# Shaping a minibinder against a YqcC-like protein

The target is a YqcC-like domain-containing protein from Alteromonadaceae, and the starting design is a 90-residue minibinder that meets it with two helices.

Target sequence: MIRDAKLVSHGPRLLEELEAVLKAANLWSDIHLSPAALASEQPFACDTLAFEQWLQFIFIPRIRALSDAGALVPPMHILPMAEVTWQSSHQPVQQVLARFDRWSKQLHD

Starting design: DDDDDEGLSPEEKQDRYSKLLFYNYYVLKFILGEFKEAAKVGAPERILARDEAEMRQVVRAMRRLMRKYRGPIGEYRRLIREFEEAMAAR

Predicted starting complex, target first:
Amino acid sequence: MIRDAKLVSHGPRLLEELEAVLKAANLWSDIHLSPAALASEQPFACDTLAFEQWLQFIFIPRIRALSDAGALVPPMHILPMAEVTWQSSHQPVQQVLARFDRWSKQLHD
Amino acid sequence: DDDDDEGLSPEEKQDRYSKLLFYNYYVLKFILGEFKEAAKVGAPERILARDEAEMRQVVRAMRRLMRKYRGPIGEYRRLIREFEEAMAAR
Repeated sequence: MIRDAKLVSHGPRLLEELEAVLKAANLWSDIHLSPAALASEQPFACDTLAFEQWLQFIFIPRIRALSDAGALVPPMHILPMAEVTWQSSHQPVQQVLARFDRWSKQLHD
Repeated sequence: DDDDDEGLSPEEKQDRYSKLLFYNYYVLKFILGEFKEAAKVGAPERILARDEAEMRQVVRAMRRLMRKYRGPIGEYRRLIREFEEAMAAR
């Protein structure tokens, strides 16, 4: 088990980088979706949100809240979702997600 | 039926079920991982209960899709079993 304080601190940086590449790809919405606008009967609005909307409005805020509560980010497998959704498109976003998945797994080595 | 099948061929419906199952699989994996980490740090019960409720809704959606999908479902069943084991240990 390796829980280096520097390794843990990479999480917020990776989230900032993910936001930046989503914006650069024009996948980031400036319109806030309120909880009421996300009033799908499914948890995480998984049947109504585009993948990039799920990243922006669900994934990023939830990971940030988990980190703020002092919990480790779990081992993540977000890259496969991106690969199915975008295939070869949006490679800068996919590269950041690959690094996020790798980082999250390192937290649990 | 709770899916939009207007203009979709049988093959297009199967593709949609596969994509929705794939998406729900990773969402369940995400919430289950978050739940386990939150429990380790003694998160409030309202947080753990929220996670459980969310996972149950995802599992319900997955089961509906699995009944319609003709392709392989073994990985989806395995993850649902992991969820059930985690809830039983709670």

Binder helix 1 supplies most of the interface, laying Phe22, Tyr23, Tyr26, Val27 and Phe30 across a largely hydrophobic surface that includes target Trp54 and Met81. From helix 2, binder Arg50, Asp51 and Glu54 gather around target Arg62. All structures and outcomes here are model predictions, not experimental results. Each variant mutates the working design, meaning the best binder so far.

## The face of helix 1

The first variant combines F30W and I31V. Binder Phe30 sits among target Trp54, Phe59, Arg62 and Ile63, while Ile31 touches target Phe44. Carrying both mutations, the binder forms a weaker predicted interaction than the starting design. Trp30 reaches target Ile58 and Pro74, Val31 has no steady partner, and the binder shifts, taking its Phe22 off target Pro80 and Val84. The bulkier ring may force that shift, though the mutations are not separated.

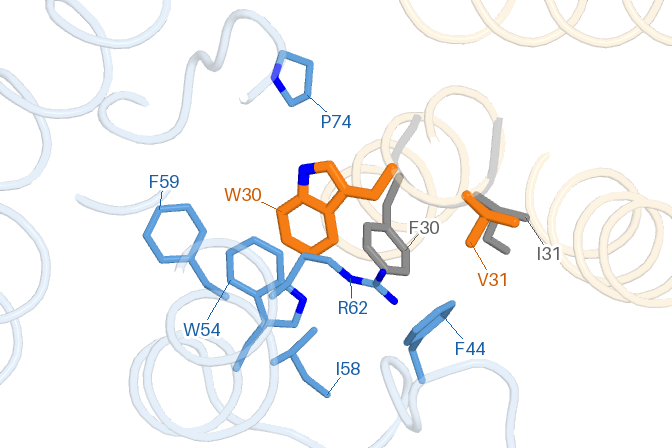
F30W and I31V near target Phe44, Trp54 and Phe59, with the old binder overlaid on the new pose, old side chains gray, new ones orange and target residues blue. In every panel, a dashed line is a polar contact in that particular model; only those that persist from model to model count as bonds in the text.

Next come Y26D and I31M. Binder Tyr26 lies across target His77, Pro80 and Met81, and Ile31 meets target Phe44. Of the two designs, the better predicted binder is the working design, by far. The variant cannot be placed reliably. Trading a broad ring for a small charged group on a mostly nonpolar patch is a plausible cause, although Met31 may contribute.

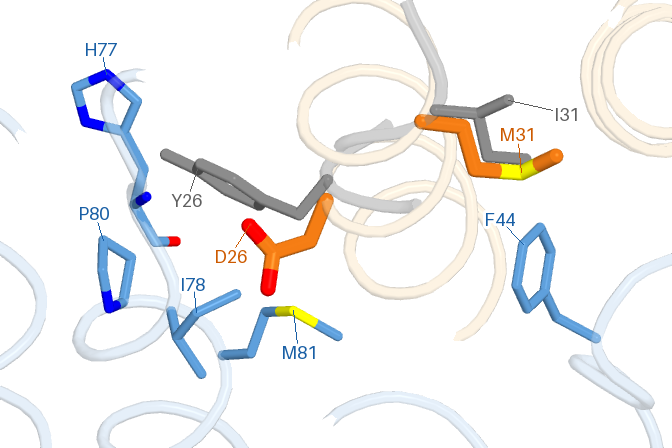
Y26D and I31M overlaid on the earlier pose, with target Phe44, His77, Pro80 and Met81.

F22D and E34K change binder Phe22, which covers target Pro80 and Val84, and Glu34, which rests against target Leu66. On this prediction, the pair would make binding much weaker. No dependable arrangement emerges. Aspartate probably suits the hydrophobic patch poorly, and lysine may be unwelcome near target Arg62.

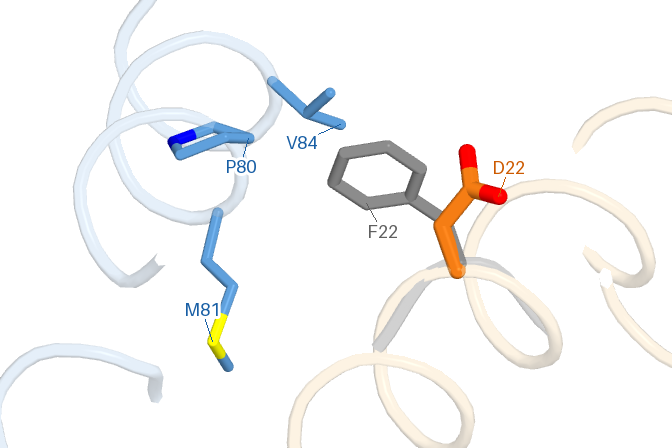
F22D overlaid on the earlier pose, with target Pro80, Met81 and Val84.

## Helix 2 beside target Arg62

R50L replaces a binder arginine that lies against target Arg62, positive charge beside positive charge. With leucine there, the modelled interaction is weaker than the working design's. The binder's placement becomes uncertain, so contacts cannot explain why removing an apparent repulsion hurts.

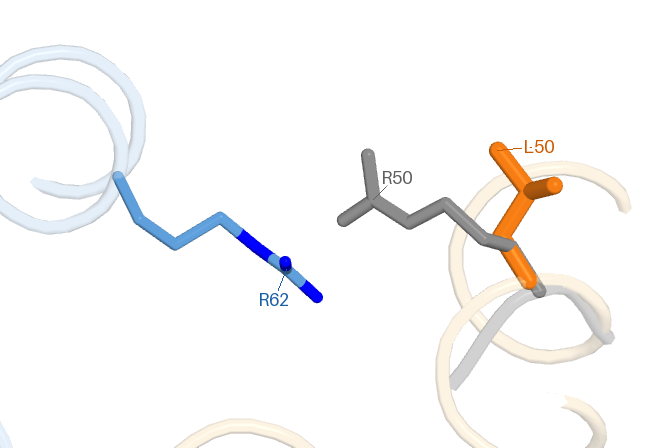
R50L overlaid on the earlier pose, beside target Arg62.

R50W changes the same neighbor of target Arg62, together with V58K at a binder valine that grazes target Pro43. Between this variant and the working design, the prediction strongly favors the working design. Again the complex is poorly defined. Both hydrophobic replacements may disturb a charged network involving binder Asp51 and Glu54, though Lys58 could carry its own cost.

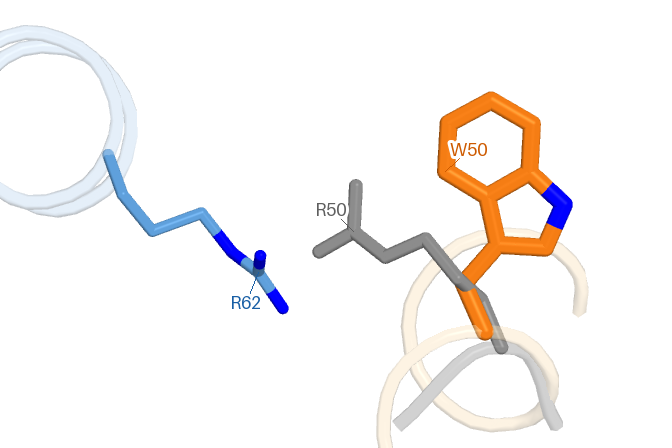
R50W overlaid on the earlier pose, beside target Arg62.

## Along helix 1

Y23F and V27L alter binder Tyr23, which touches target Cys46 and Met81, and Val27, which touches target Phe44 and Trp54. Together they are predicted to strengthen binding, and the variant becomes the working design. Phe23 meets target Phe51 and Met81, while Leu27 keeps valine's partners. A longer side chain at 27 or a less polar ring at 23 may fit this hydrophobic surface more closely; this pairing cannot tell which.

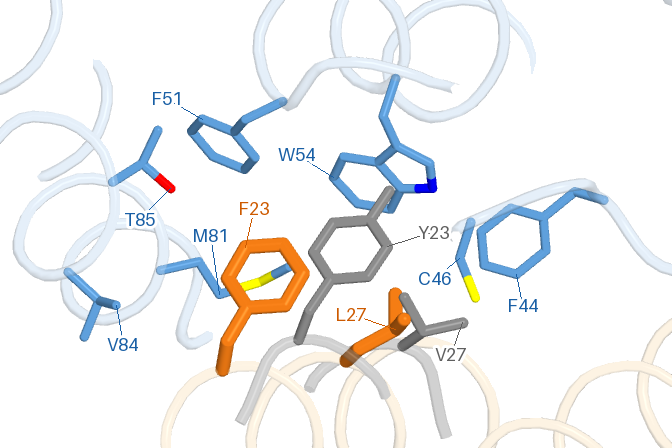
Y23F and V27L among target Phe44, Cys46, Phe51, Trp54 and Met81.

A38F enlarges a binder alanine that only brushes target Leu66. Carrying it, the binder forms a stronger computed interaction than the working design, so Phe38 is kept. The ring spreads over target Ala65, Leu66 and Ala69, and binder Glu34 gains a salt bridge to target Arg62. Phenylalanine likely buries helix surface that alanine cannot reach.

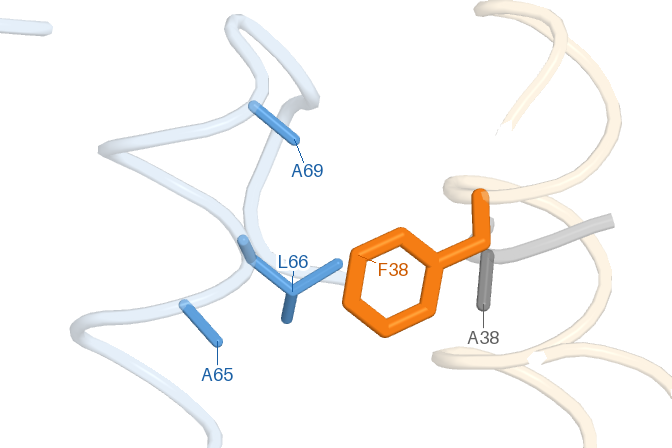
A38F facing target Ala65, Leu66 and Ala69.

## Around the target's Phe44 loop

L20S and E54S introduce serines at binder Leu20, which skims target Asp47, and Glu54, which touches target Phe44 and forms a salt bridge with target Arg62. Of the two designs, the working design is expected to bind better. Ser20 has no stable contact, and Ser54 still meets target Phe44 but loses the salt bridge. That lost charge pair is the likelier cause, though it is not isolated.

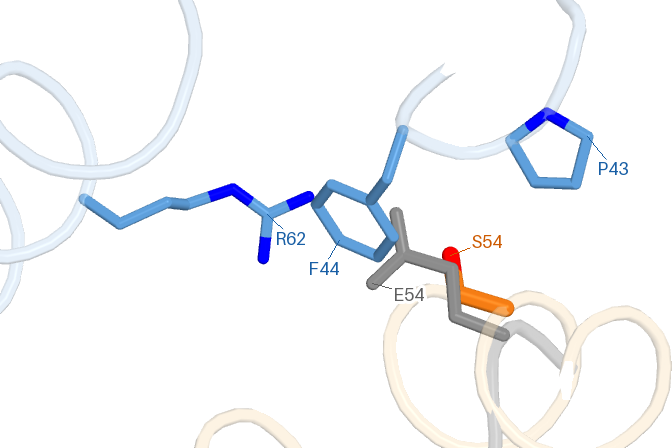
E54S near target Pro43, Phe44 and Arg62.

L27R puts a charge where binder Leu27 contacts target Pro43, Phe44 and Trp54. On this prediction, binding would be about the same, and Leu27 stays. Arg27 lies against target Cys46 and Trp54 and hydrogen-bonds to the backbone of target Cys46 and Leu49. Its long stem seems to stand in for leucine, while the hydrogen bonds may offset the cost of burying charge.

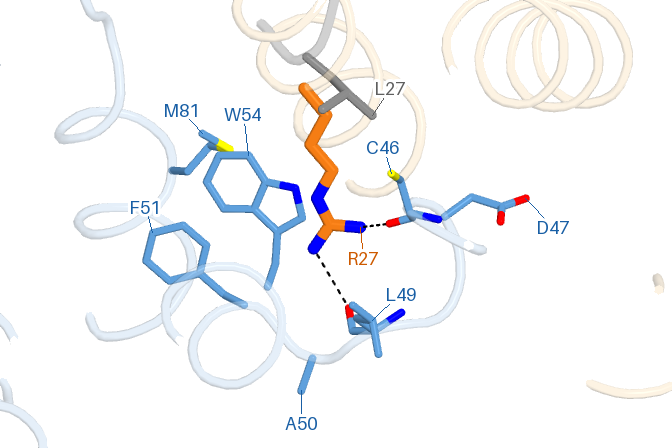
L27R near target Cys46, Leu49 and Trp54.

## Toward the target's Pro74 loop

E37D shortens binder Glu37, which rests on target Leu72 and Pro74, while E54Y replaces the glutamate beside target Phe44 and Arg62. With both, the predicted interaction is far weaker than the working design's. The model finds no trustworthy placement. Tyrosine cannot keep the salt bridge and aspartate may fall short of the loop, so either could be responsible.

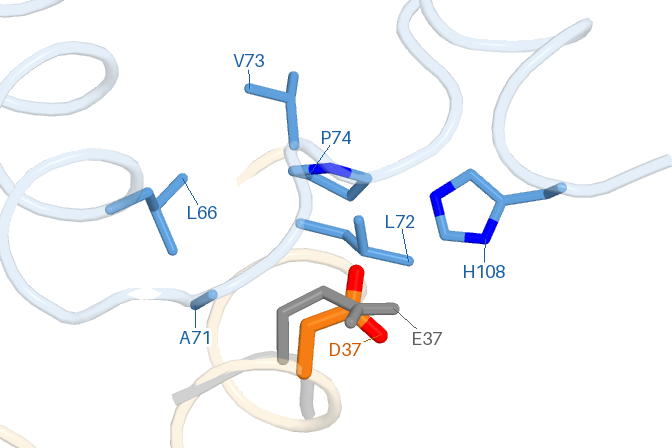
E37D overlaid on the earlier pose, with target Leu72, Pro74 and His108.

E37Q alone removes the charge from that same contact with target Leu72 and Pro74. Neither the variant nor the working design is the clearly better predicted binder, so Glu37 remains. Gln37 keeps both partners, suggesting that reach matters more here than charge.

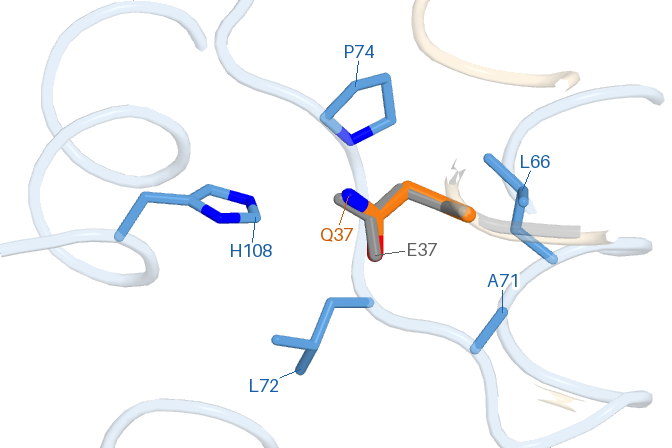
E37Q beside target Leu72 and Pro74.

## Around target Trp54, Met81 and their neighbors

L20R and I31Y change binder Leu20, at the fringe near target Asp47, and Ile31, against target Phe44. The pair is predicted to leave binding essentially unchanged and is not carried forward. Arg20 finds no lasting partner, while Tyr31 hydrogen-bonds to target Trp54. The new bond may simply compensate for isoleucine's lost contact.

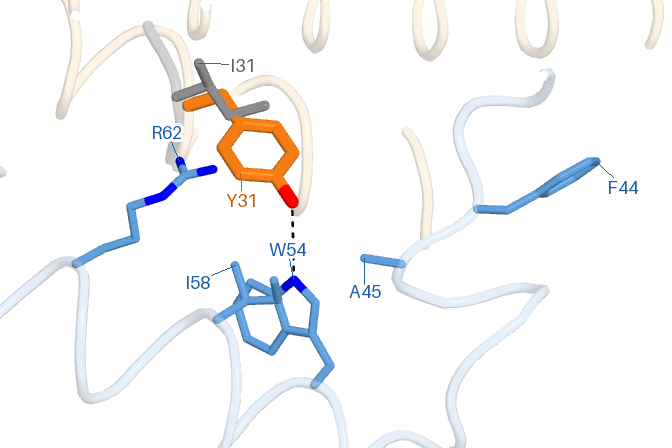
I31Y near target Phe44, Trp54 and Arg62.

F23R and F38L replace two binder rings: Phe23, here against target Cys46 and Met81, and Phe38, over target Ala65, Leu66 and Ala69. The resulting modelled interaction is weaker than that of the working design. Arg23 hydrogen-bonds to the backbone of target Leu49 but gives up the ring's contacts, and Leu38 reaches only target Leu66. Reduced hydrophobic coverage at either site could explain the decline.

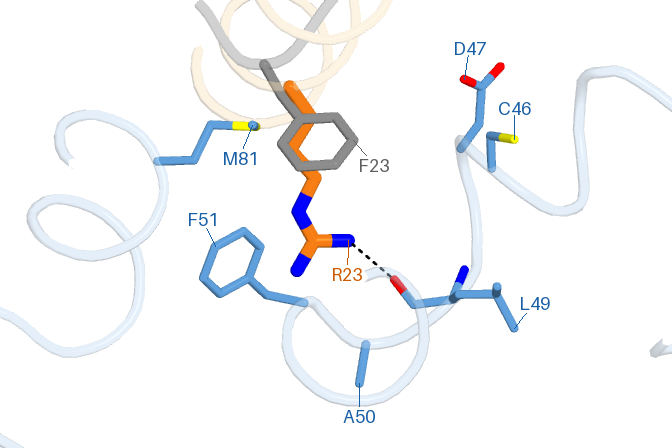
F23R near target Cys46, Leu49 and Met81.

Q57R changes a helix 2 glutamine that leans on target Pro43. Compared side by side, neither design is predicted to bind appreciably better, and Gln57 stays. Arg57 makes only glancing contact with the proline, which suggests that this edge position contributes little.

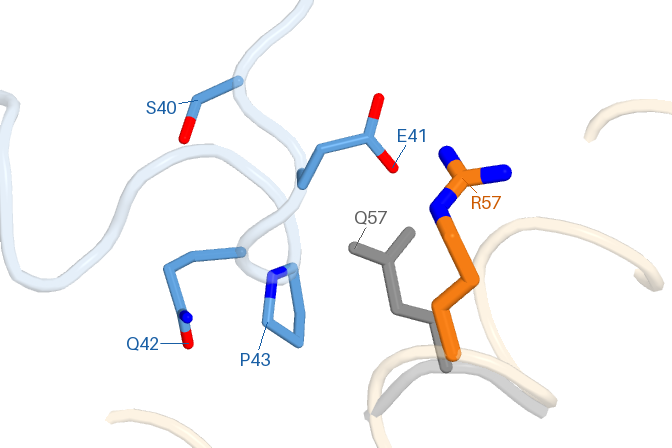
Q57R beside target Glu41, Gln42 and Pro43.

F22I swaps the binder ring over target Pro80 and Val84 for a branched aliphatic side chain. On this prediction, it would make binding stronger, and it joins the working design. Ile22 touches only target Val84, but binder Leu27 gains target Met81, and binder Phe30 trades target Arg62 for Met76. The smaller residue may let the rest of helix 1 settle more snugly.

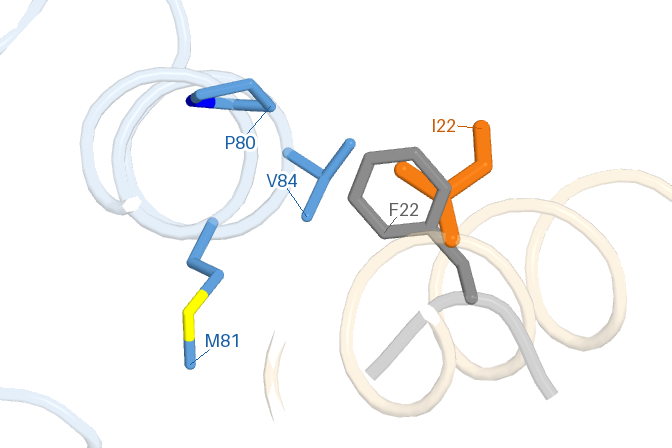
F22I against target Pro80, Met81 and Val84.

F23E places an acid where binder Phe23 nestles among target Phe51, Met81 and Val84. Carrying it, the binder has a weaker predicted interaction than the working design. Glu23 retains only target Val84, and binder Leu27 loses target Met81. A carboxylate probably gains too little in this nonpolar pocket to repay shedding its water.

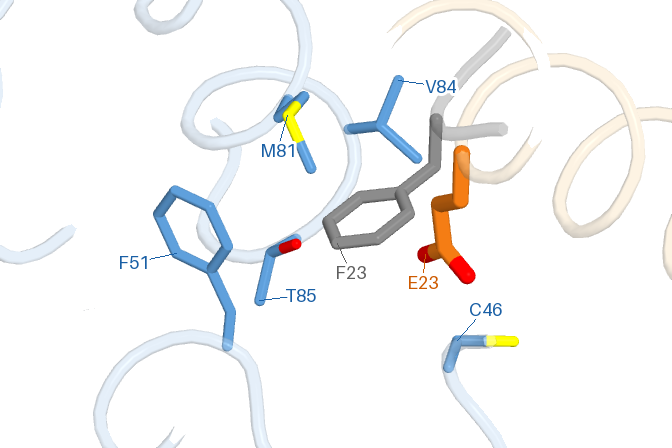
F23E among target Phe51, Met81 and Val84.

F23Y adds a hydroxyl to the same ring between target Phe51, Met81 and Val84. Of the two designs, neither is the better computed binder, so Phe23 is retained. Tyr23 keeps the same partners. Either ring appears to serve, which hints that the earlier gain from Y23F with V27L owes more to leucine, although the surrounding design has since changed.

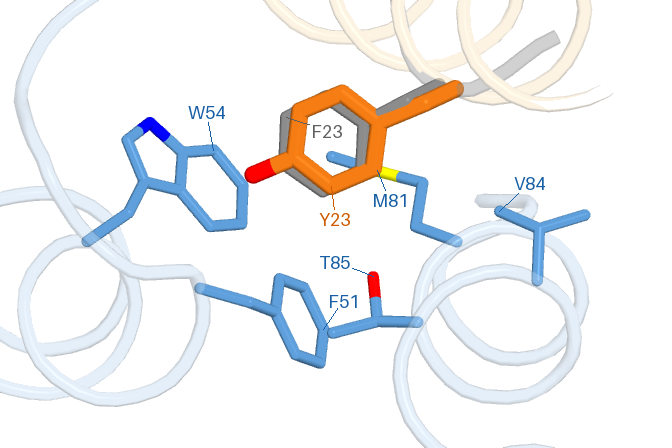
F23Y among target Phe51, Trp54, Met81 and Val84.

K29Q neutralizes a binder lysine lying against target His77. Predicted binding is effectively no different, and Lys29 stays. Gln29 hydrogen-bonds to the histidine, and binder Phe30 picks up target Ile78. The bond probably adds little because water can satisfy the same groups.

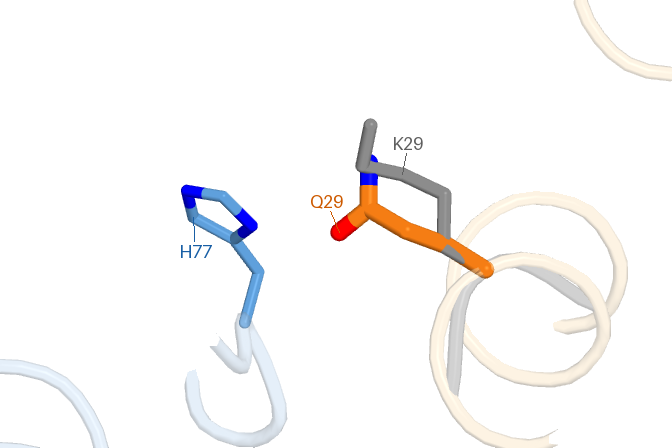
K29Q beside target His77.

## The interface as a whole

The best design overall is the F22I variant, which also carries Y23F, V27L and A38F. It is predicted to bind far better than the start, and its interface is modelled with confidence.

Final design: DDDDDEGLSPEEKQDRYSKLLIFNYYLLKFILGEFKEFAKVGAPERILARDEAEMRQVVRAMRRLMRKYRGPIGEYRRLIREFEEAMAAR

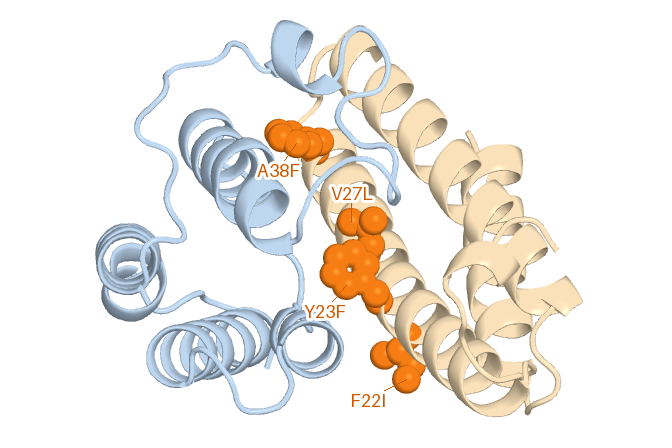
The final complex, with the target pale blue, the binder pale orange and the side chains that differ from the start as orange spheres.

For this target, the predictions favor a long hydrophobic face on binder helix 1. That means isoleucine over phenylalanine at 22, against target Val84; phenylalanine or tyrosine at 23, against target Phe51 and Met81; and phenylalanine at 38, across target Ala65, Leu66 and Ala69. Binder position 27, beside target Trp54, takes leucine or arginine about equally well. Binder Tyr26 and Phe30 make broad central contacts and appear worth keeping, though each is changed only alongside another mutation.

Around target Arg62, the predictions favor retaining the binder's charged cluster of Glu34, Asp51, Glu54 and even the like-charged Arg50. The edges allow more freedom, accepting glutamine at binder positions 29 and 37 and arginine at 57. The clearest things to avoid are an acid at 23 and leucine at 50. Paired mutations also caution against aspartate at 22 or 26, tryptophan at 30 or 50, and giving up the salt bridge at 54.